Biochemist: What is the target, and where on it is the site?

Structural biologist: It is a CHAT domain-containing protein from Gammaproteobacteria, and the site combines helices, strands and loops, including the end of the chain. Every structure and outcome here is a computed prediction, with no binding measurement behind it.

Biochemist: The target sequence is: MVMRGGDYSGALRQLNMNWQTLPGSLEELSALEKLFKETNPRIYKQAEATEAHLQSLNEKGLLAQHRYLVFSAHGYLSSEVPALSSIVLGQVNNPPNIDGYVTAGEWPGYDLKSDLMVLSACETGLGKNIGGEGVIGLPYALYVAGNKNTLLTLWTISDTATTKFITSFFKKLKAGMGQIEALTATKREFLRDNKFSSPLYWAAFVLYGV

The starting design, a 72-residue minibinder, is: MKFEVNEIYLLTIKLGSEDPKIYRVRVLAIKESKKFIVVYVEALLDDDGTIIEEIENVLLLWYDSIEDYEKV

Here is the predicted structure of the unmutated complex.
């Protein structure tokens, strides 16, 4: 399952933070859709990428049917209050009592059976360097919900770099490579690429849990 | 489980639905209350203990992912 491009137009005022619209790049979605064509991947975009929709999928037992969950949506990693770490979904036209932030405190109420969740647009909430332990809150909550491993970004990188990394990573997984080996091989590909050799691109991706 | 910081272990690790694999790791930190360790993964090994691939990465491992361990 892939959720991408949540509508963030209303989000700017709630946490004194600017959630920019993730560019409408179809490259990542098209690449993942092509790679997993035989499994009929479920793809939710923009107005469909909401907390209310995610809750509905969970209540129907549909989230538990996915081996891989990909959120190409903003993530907030709180080192100061780990329980507030969130996946940020649609901020417009939410029902009462739904704010679009799926917090580390809320995830344990979900029923997941995934081997891996990917959070490809996470960052620390204040641009601070991560001391390591402050980012465990969201991967731990996802583990309690039934998700085994979490691949996340510690800081935001470009859409082009994200697409290339995630596509290359999932190609290796589909070829039968293990997650640890696939991550290592993908980072090594970036290191050898003149355009993406800086650690700024490949060091952002960390595999948590498992 | 009884791990010691800075010691080297052979871990049999099962990641979700993947087949178990043997890794040589150095334990960097232990969080007993949340049932995980932080490790530097040196290498992937075959069943004979031969290095298949050098990994050279830091991972957080849940205790539930560790099927067996042996101090080296």
């Amino acid at each position: 399952m892939v959720m991408r491009g949540g509508d963030y137009s209303g989000a700017l005022r709630q946490l004194n933070m600017n959630w920019q619209t993730l560019p409408g790049s179809l490259e990542e979605l098209s690449a993942l859709e092509k790679l997993f064509k035989e499994t009929n991947p479920r793809i939710y975009k923009q107005a469909e990428a909401t907390e209310a929709h995610l809750q509905s999928l969970n209540e129907k037992g549909l989230l538990a049917q996915h081996r891989y969950l990909v959120f190409s949506a903003h993530g907030y990693l709180s080192s100061e209050v780990p329980a507030l770490s969130s996946i940020v979904l649609g901020q417009v036209n939410n029902p009462p009592n739904i704010d679009g932030y799926v917090t580390a405190g809320e995830w344990p109420g979900y029923d997941l059976k995934s081997d891996l969740m990917v959070l490809s647009a996470c960052e620390t909430g204040l641009g601070k360097n991560i001391g390591g332990e402050g980012v465990i809150g969201l991967p731990y909550a996802l583990y309690v919900a039934g998700n085994k491993n979490t691949l996340l970004t510690l800081w935001t990188i470009s859409d082009t770099a994200t697409t290339k990394f995630i596509t290359s990573f999932f190609k290796k997984l589909k070829a039968g490579m293990g997650q640890i080996e696939a991550l290592t091989a993908t980072k090594r590909e970036f290191l050898r690429d003149n355009k993406f050799s800086s650690p700024l691109y490949w060091a952002a991706f960390v595999l948590y849990g498992v | 489980m009884k791990f010691e910081v800075n010691e080297i272990y052979l871990l049999t690790i099962k990641l979700g639905s993947e087949d178990p694999k043997i890794y040589r790791v150095r334990v960097l930190a232990i969080k007993e209350s949340k049932k995980f360790i932080v490790v530097y993964v040196e290498a992937l090994l075959d069943d004979d203990g031969t290095i298949i691939e050098e990994i050279e990465n830091v991972l957080l491992l849940w205790y539930d992912s560790i099927e067996d361990y042996e101090k080296v």

All mutations are in the binder, and each mutant is built on and compared with the best design so far, the incumbent. How does p.Leu15Tyr fare?

Structural biologist: It is predicted to be deleterious, so the starting design stays. A loop leucine becomes a larger aromatic residue, but neither design is placed reliably on the target, so contacts cannot explain the result.

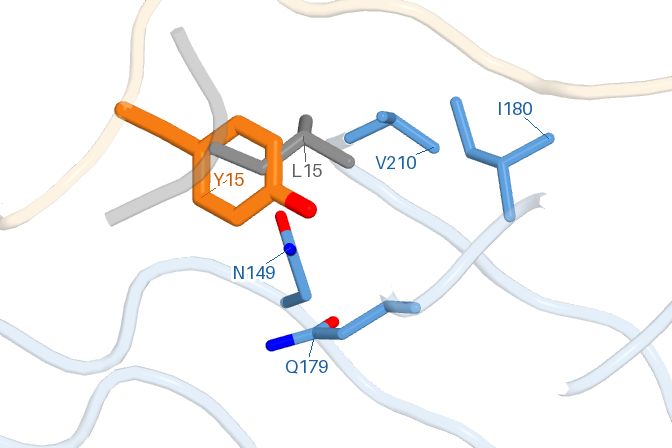
The binder's p.Leu15Tyr, with the old side chain gray, the new one orange, and target Asn149, Gln179, Ile180 and Val210 blue. These views use one predicted model apiece and draw its polar contacts as dashes; the text counts only contacts that most of the models share.

Biochemist: What about p.Ile55Leu?

Structural biologist: That is predicted to be neutral and is not kept. It shifts a branch point in a loop side chain, and the binder's position on the target remains uncertain.

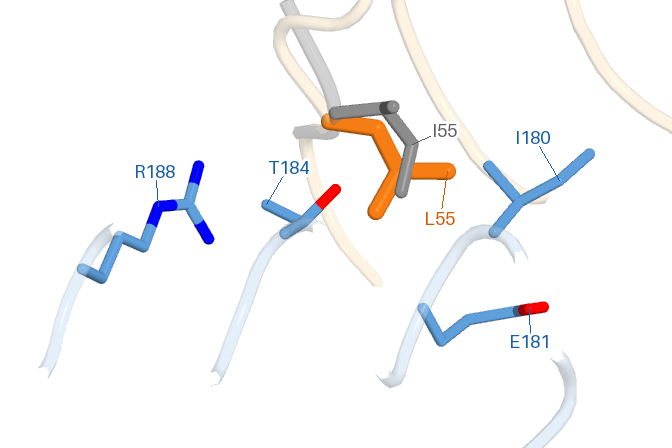
The p.Ile55Leu mutation with target Ile180, Glu181, Thr184 and Arg188.

Biochemist: And p.Ser33Arg together with p.Ser65Ala?

Structural biologist: This mutant comes out ahead in the prediction and becomes the incumbent. The binder now has a defined placement. Both mutations lie in loops: Arg33 makes no consistent contact, while Ala65 rests against target Val210. A methyl group may suit that valine better than a hydroxyl does, but neither mutation can be credited alone.

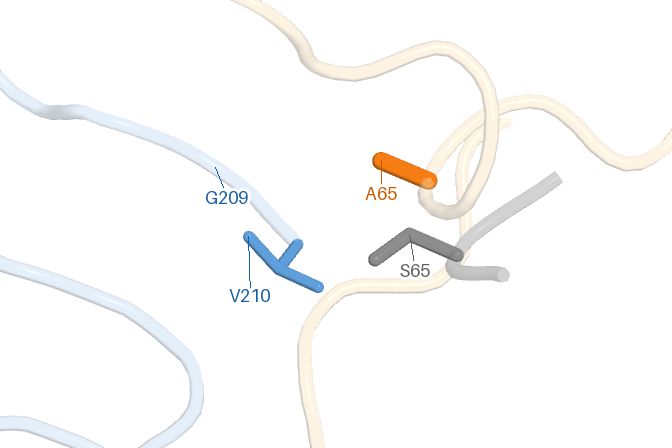
The p.Ser65Ala mutation with target Gly209 and Val210.

Biochemist: What happens with p.Val58Thr and p.Trp62Phe?

Structural biologist: The mutant is far superior by the score, and both mutations carry forward. They sit in the binder's fifth strand, where position 58 has no stable contact before or after. Trp62 lies against target Pro139, Tyr140, Gly209 and Val210; Phe62 meets target Ile136, Tyr140 and Val210, keeping the backbone hydrogen bond to Gly209. Binder Phe36 also gains contact with target Glu133, although binder Gly16 loses a backbone bond to target Val210. The smaller ring may fit this hydrophobic patch better, but the threonine could contribute too.

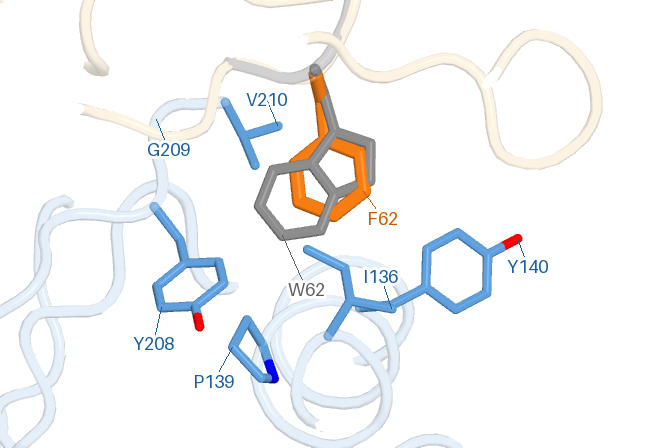
The p.Trp62Phe mutation with target Ile136, Pro139, Tyr140, Gly209 and Val210.

Biochemist: How about p.Leu59Ile, in the same strand?

Structural biologist: It is predicted to be beneficial and joins the incumbent. Leucine touches target Ile180 and Leu207, and isoleucine only Ile180, so added contact is not the explanation. Beta-branched residues favor strands, and isoleucine may steady this one.

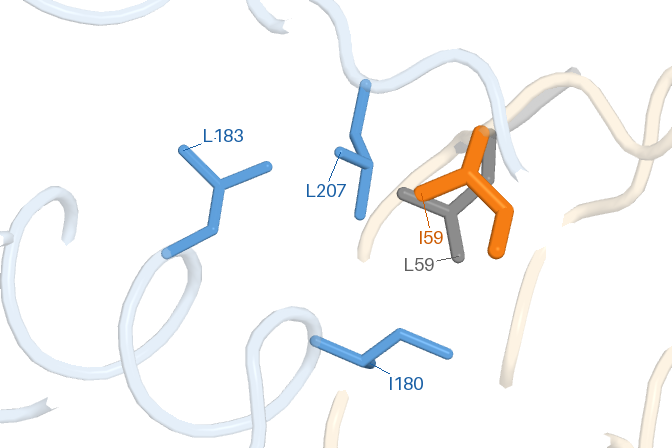
The p.Leu59Ile mutation with target Ile180, Leu183 and Leu207.

Biochemist: What do p.Glu56Asn and p.Phe62Leu do together?

Structural biologist: They come out behind in the prediction and are dropped. Binder position 56 only grazes target Arg188 either way. Leu62 keeps the backbone bond and the contact with target Val210, but exchanges target Ile136 and Tyr140 for Tyr143. Binder Phe36 and Leu60 lose target Glu133, binder Asp64 loses its packing against target Tyr143, and binder Glu18 approaches the like charge of target Glu181. Losing the aromatic ring plausibly disturbs the fit, though the two mutations are not separated.

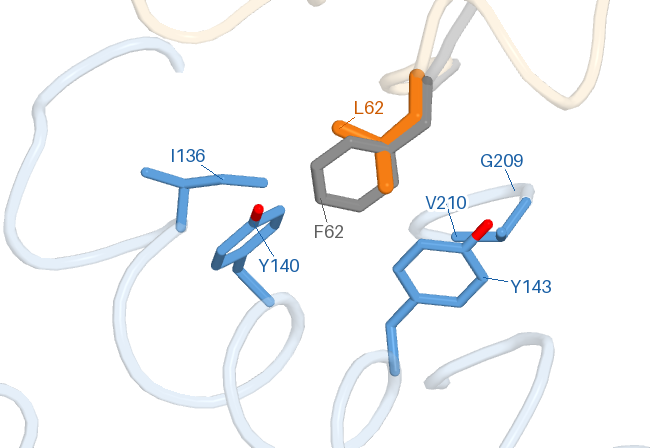
The p.Phe62Leu mutation with target Ile136, Tyr140, Tyr143 and Val210.

Biochemist: And p.Phe36Tyr?

Structural biologist: It is inferior by the score, so phenylalanine stays. From the third strand, Phe36 leans on target Glu133 and Ile136. Tyrosine retains only Ile136, and binder Leu60 also loses Glu133. The added hydroxyl may be awkward to accommodate.

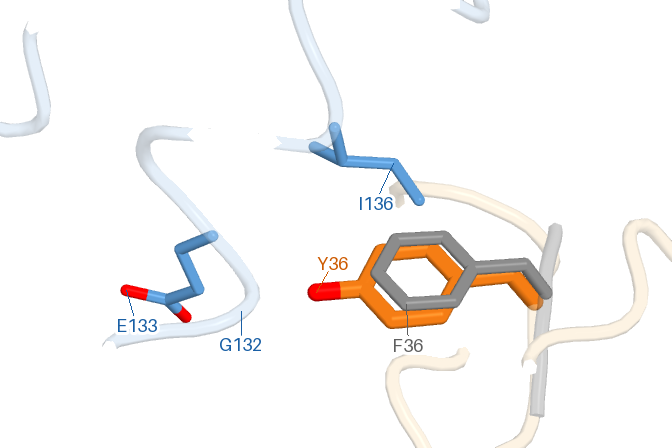
The p.Phe36Tyr mutation with target Gly132, Glu133 and Ile136.

Biochemist: What is the effect of p.Glu18Gly?

Structural biologist: By the model, this mutant is far less likely to bind, and the incumbent stands. The loop glutamate sits against target Gly178 and hydrogen-bonds to the backbone of target Gln179. Glycine has no side chain to make either contact, and may also loosen the loop.

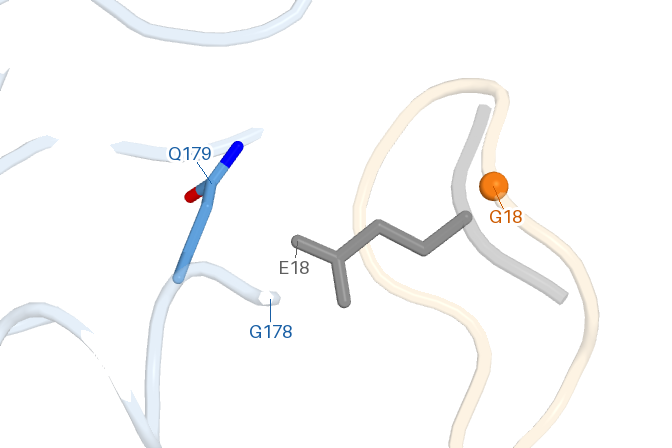
The p.Glu18Gly mutation with target Gly178 and Gln179.

Biochemist: And p.Glu18Asp at that position?

Structural biologist: It is predicted to be deleterious, though less so than glycine, and is not kept. Aspartate trades the glutamate's contacts for a salt bridge with target Arg67. Being one methylene shorter, it probably cannot reach the same stretch of backbone, so charge alone seems insufficient.

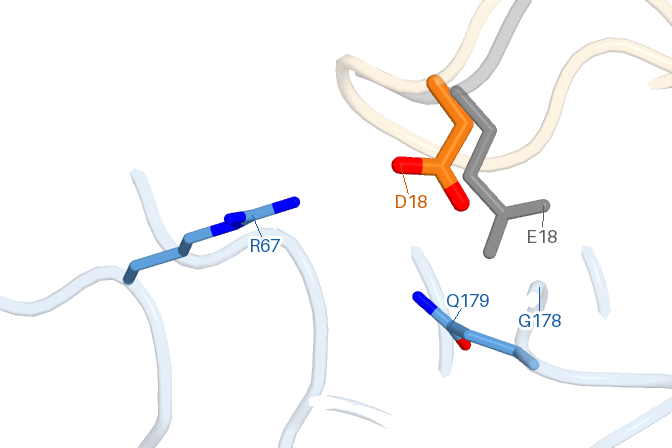
The p.Glu18Asp mutation with target Arg67, Gly178 and Gln179.

Biochemist: How does p.Ile59Arg compare?

Structural biologist: It falls far behind in the prediction and is discarded. Ile59 nestles against target Ile180, whereas the mutant has no dependable placement at all. A long, charged side chain is presumably a poor match for that hydrophobic spot.

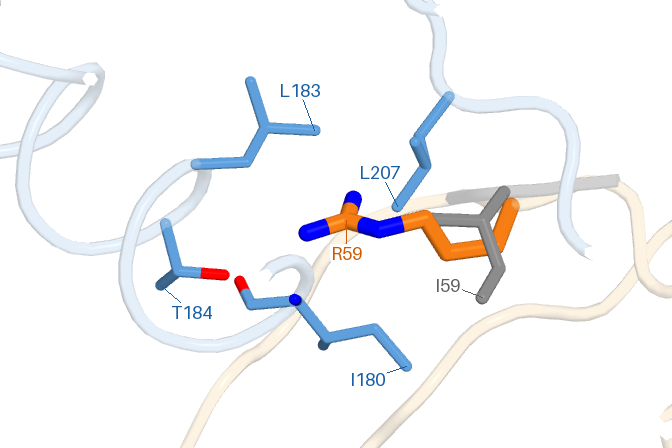
The p.Ile59Arg mutant laid onto the earlier design's pose, with target Ile180, Leu183, Thr184 and Leu207.

Biochemist: What about p.Tyr23Leu?

Structural biologist: The mutant is far inferior by the score, so tyrosine remains. Tyr23, in the second strand, lies across target Ile180 and Glu181 and hydrogen-bonds to the latter. Leucine merely brushes Ile180 and has no hydroxyl to donate that bond. Binder Glu18 also ends up near target Glu181, which may add repulsion.

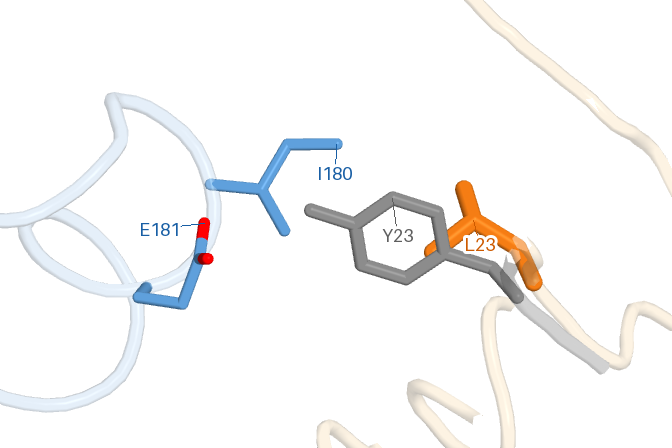
The p.Tyr23Leu mutation with target Ile180 and Glu181.

Biochemist: And p.Leu15Ile with p.Glu54Lys?

Structural biologist: The pair is predicted to be strongly deleterious, and neither is kept. Leu15 contacts target Asn149, Ile180 and Gly209, while isoleucine meets target Gln179 and Ile180. Position 54, in the fourth strand, bonds to target Arg188 through its own backbone with either side chain. Binder Glu56 gains a salt bridge to that arginine, but binder Glu18 draws near target Glu181. The altered packing at position 15 is a plausible cause, though the charge reversal cannot be excluded.

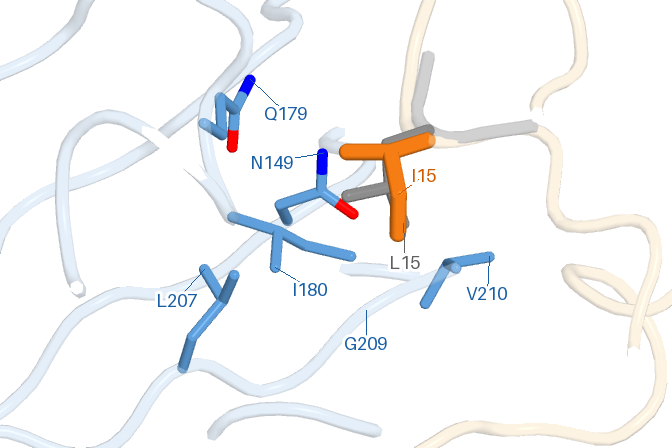
The p.Leu15Ile mutation with target Asn149, Gln179, Ile180 and Gly209.

Biochemist: What does p.Val38Ser do?

Structural biologist: It makes the design more likely to bind, by the model, giving a new incumbent. Valine, in the third strand, hardly reaches target Glu133, whereas serine settles against it. A small polar group may be an easier neighbor for a carboxylate, although no hydrogen bond is evident.

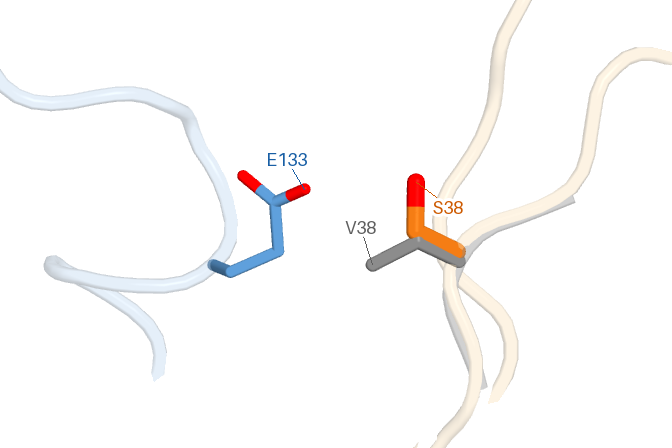
The p.Val38Ser mutation with target Glu133.

Biochemist: With binder Ser38 in place, how does p.Phe36Tyr fare?

Structural biologist: It comes out behind in this prediction too, and Phe36 stays. Here tyrosine keeps the contacts with target Glu133 and Ile136 and adds a hydrogen bond to the Glu133 backbone. The contacts therefore do not explain the loss; perhaps stripping water from the hydroxyl is costly in both backgrounds.

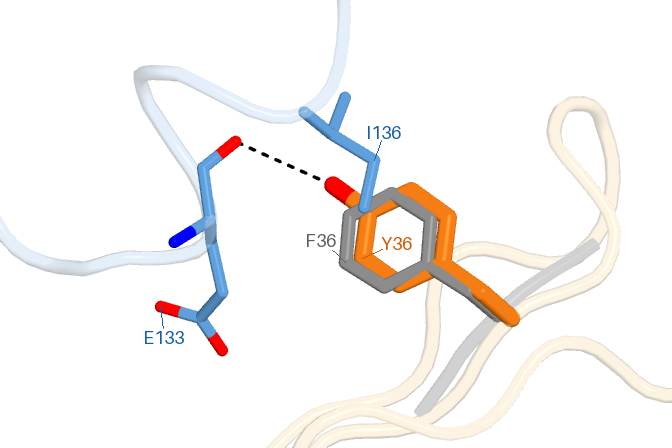
The p.Phe36Tyr mutation with target Glu133 and Ile136.

Biochemist: How about p.Tyr23Met?

Structural biologist: That is far inferior by the score, leaving the incumbent unchanged. Tyrosine engages target Ile180 and Glu181, but with methionine the binder cannot be positioned reliably. Like leucine, methionine lacks both ring and hydroxyl, suggesting that hydrophobicity alone is not enough here.

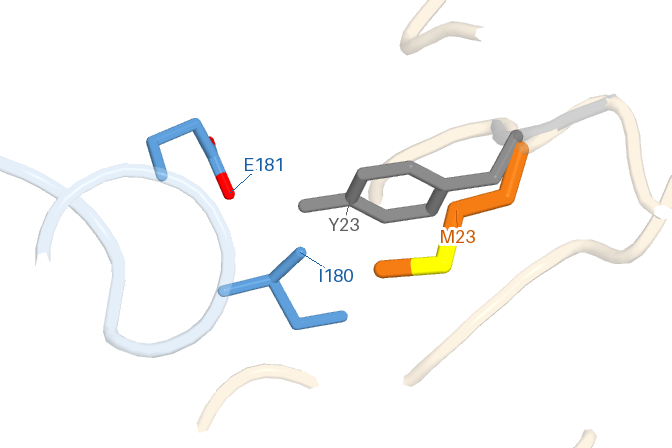
The p.Tyr23Met mutant laid onto the earlier design's pose, with target Ile180 and Glu181.

Biochemist: And p.Lys31Asn with p.Asp64Pro?

Structural biologist: They come out about level in the prediction and are not carried forward. Position 31, in the second strand, has no lasting target contact in either form. The loop residue Asp64 hydrogen-bonds to target Tyr143, while proline only skims target Tyr143 and Val210. That bond appears dispensable, unless something in the pair compensates.

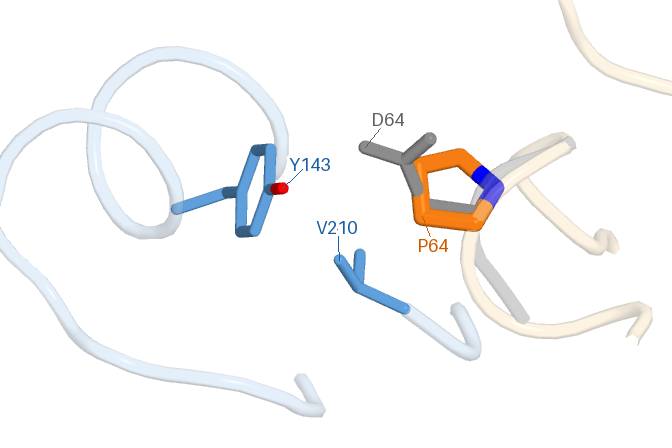
The p.Asp64Pro mutation with target Tyr143 and Val210.

Biochemist: Which design is best overall?

Structural biologist: The one carrying p.Ser33Arg, p.Val38Ser, p.Val58Thr, p.Leu59Ile, p.Trp62Phe and p.Ser65Ala. It comes out far ahead of the start, with a confidently predicted interface.

Its sequence is: MKFEVNEIYLLTIKLGSEDPKIYRVRVLAIKERKKFISVYVEALLDDDGTIIEEIENTILLFYDAIEDYEKV

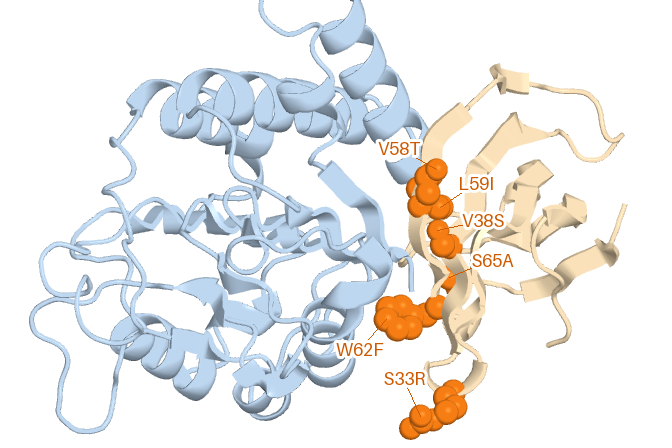
The whole final complex, with the target pale blue, the binder pale orange, and side chains that differ from the start as orange spheres.

Biochemist: So what does this target want from a binder?

Structural biologist: The predictions favor a strand that pairs with the target's last strand, through backbone hydrogen bonds from binder Leu60 to target Leu207 and Gly209, and from binder Phe62 to Gly209. Around it they favor hydrophobic side chains of particular shapes: isoleucine at binder position 59 and probably leucine at 15 against target Ile180, and phenylalanine at binder position 36 and probably 62 against target Ile136.

They also favor polar groups with suitable reach: binder Tyr23 bonding to target Glu181, binder Glu18 reaching the backbone of target Gln179, and a small serine at binder position 38 beside target Glu133. Salt bridges from binder Lys21 and Glu53 to target Glu181 and Arg188, respectively, are present but untested.

The predictions disfavor arginine at binder position 59, a shorter residue at 18, leucine or methionine at 23, and tyrosine at 36. Bringing binder Glu18 close to target Glu181 repeatedly accompanies poorer outcomes, and an extra hydrogen bond or salt bridge does not by itself ensure better predicted binding.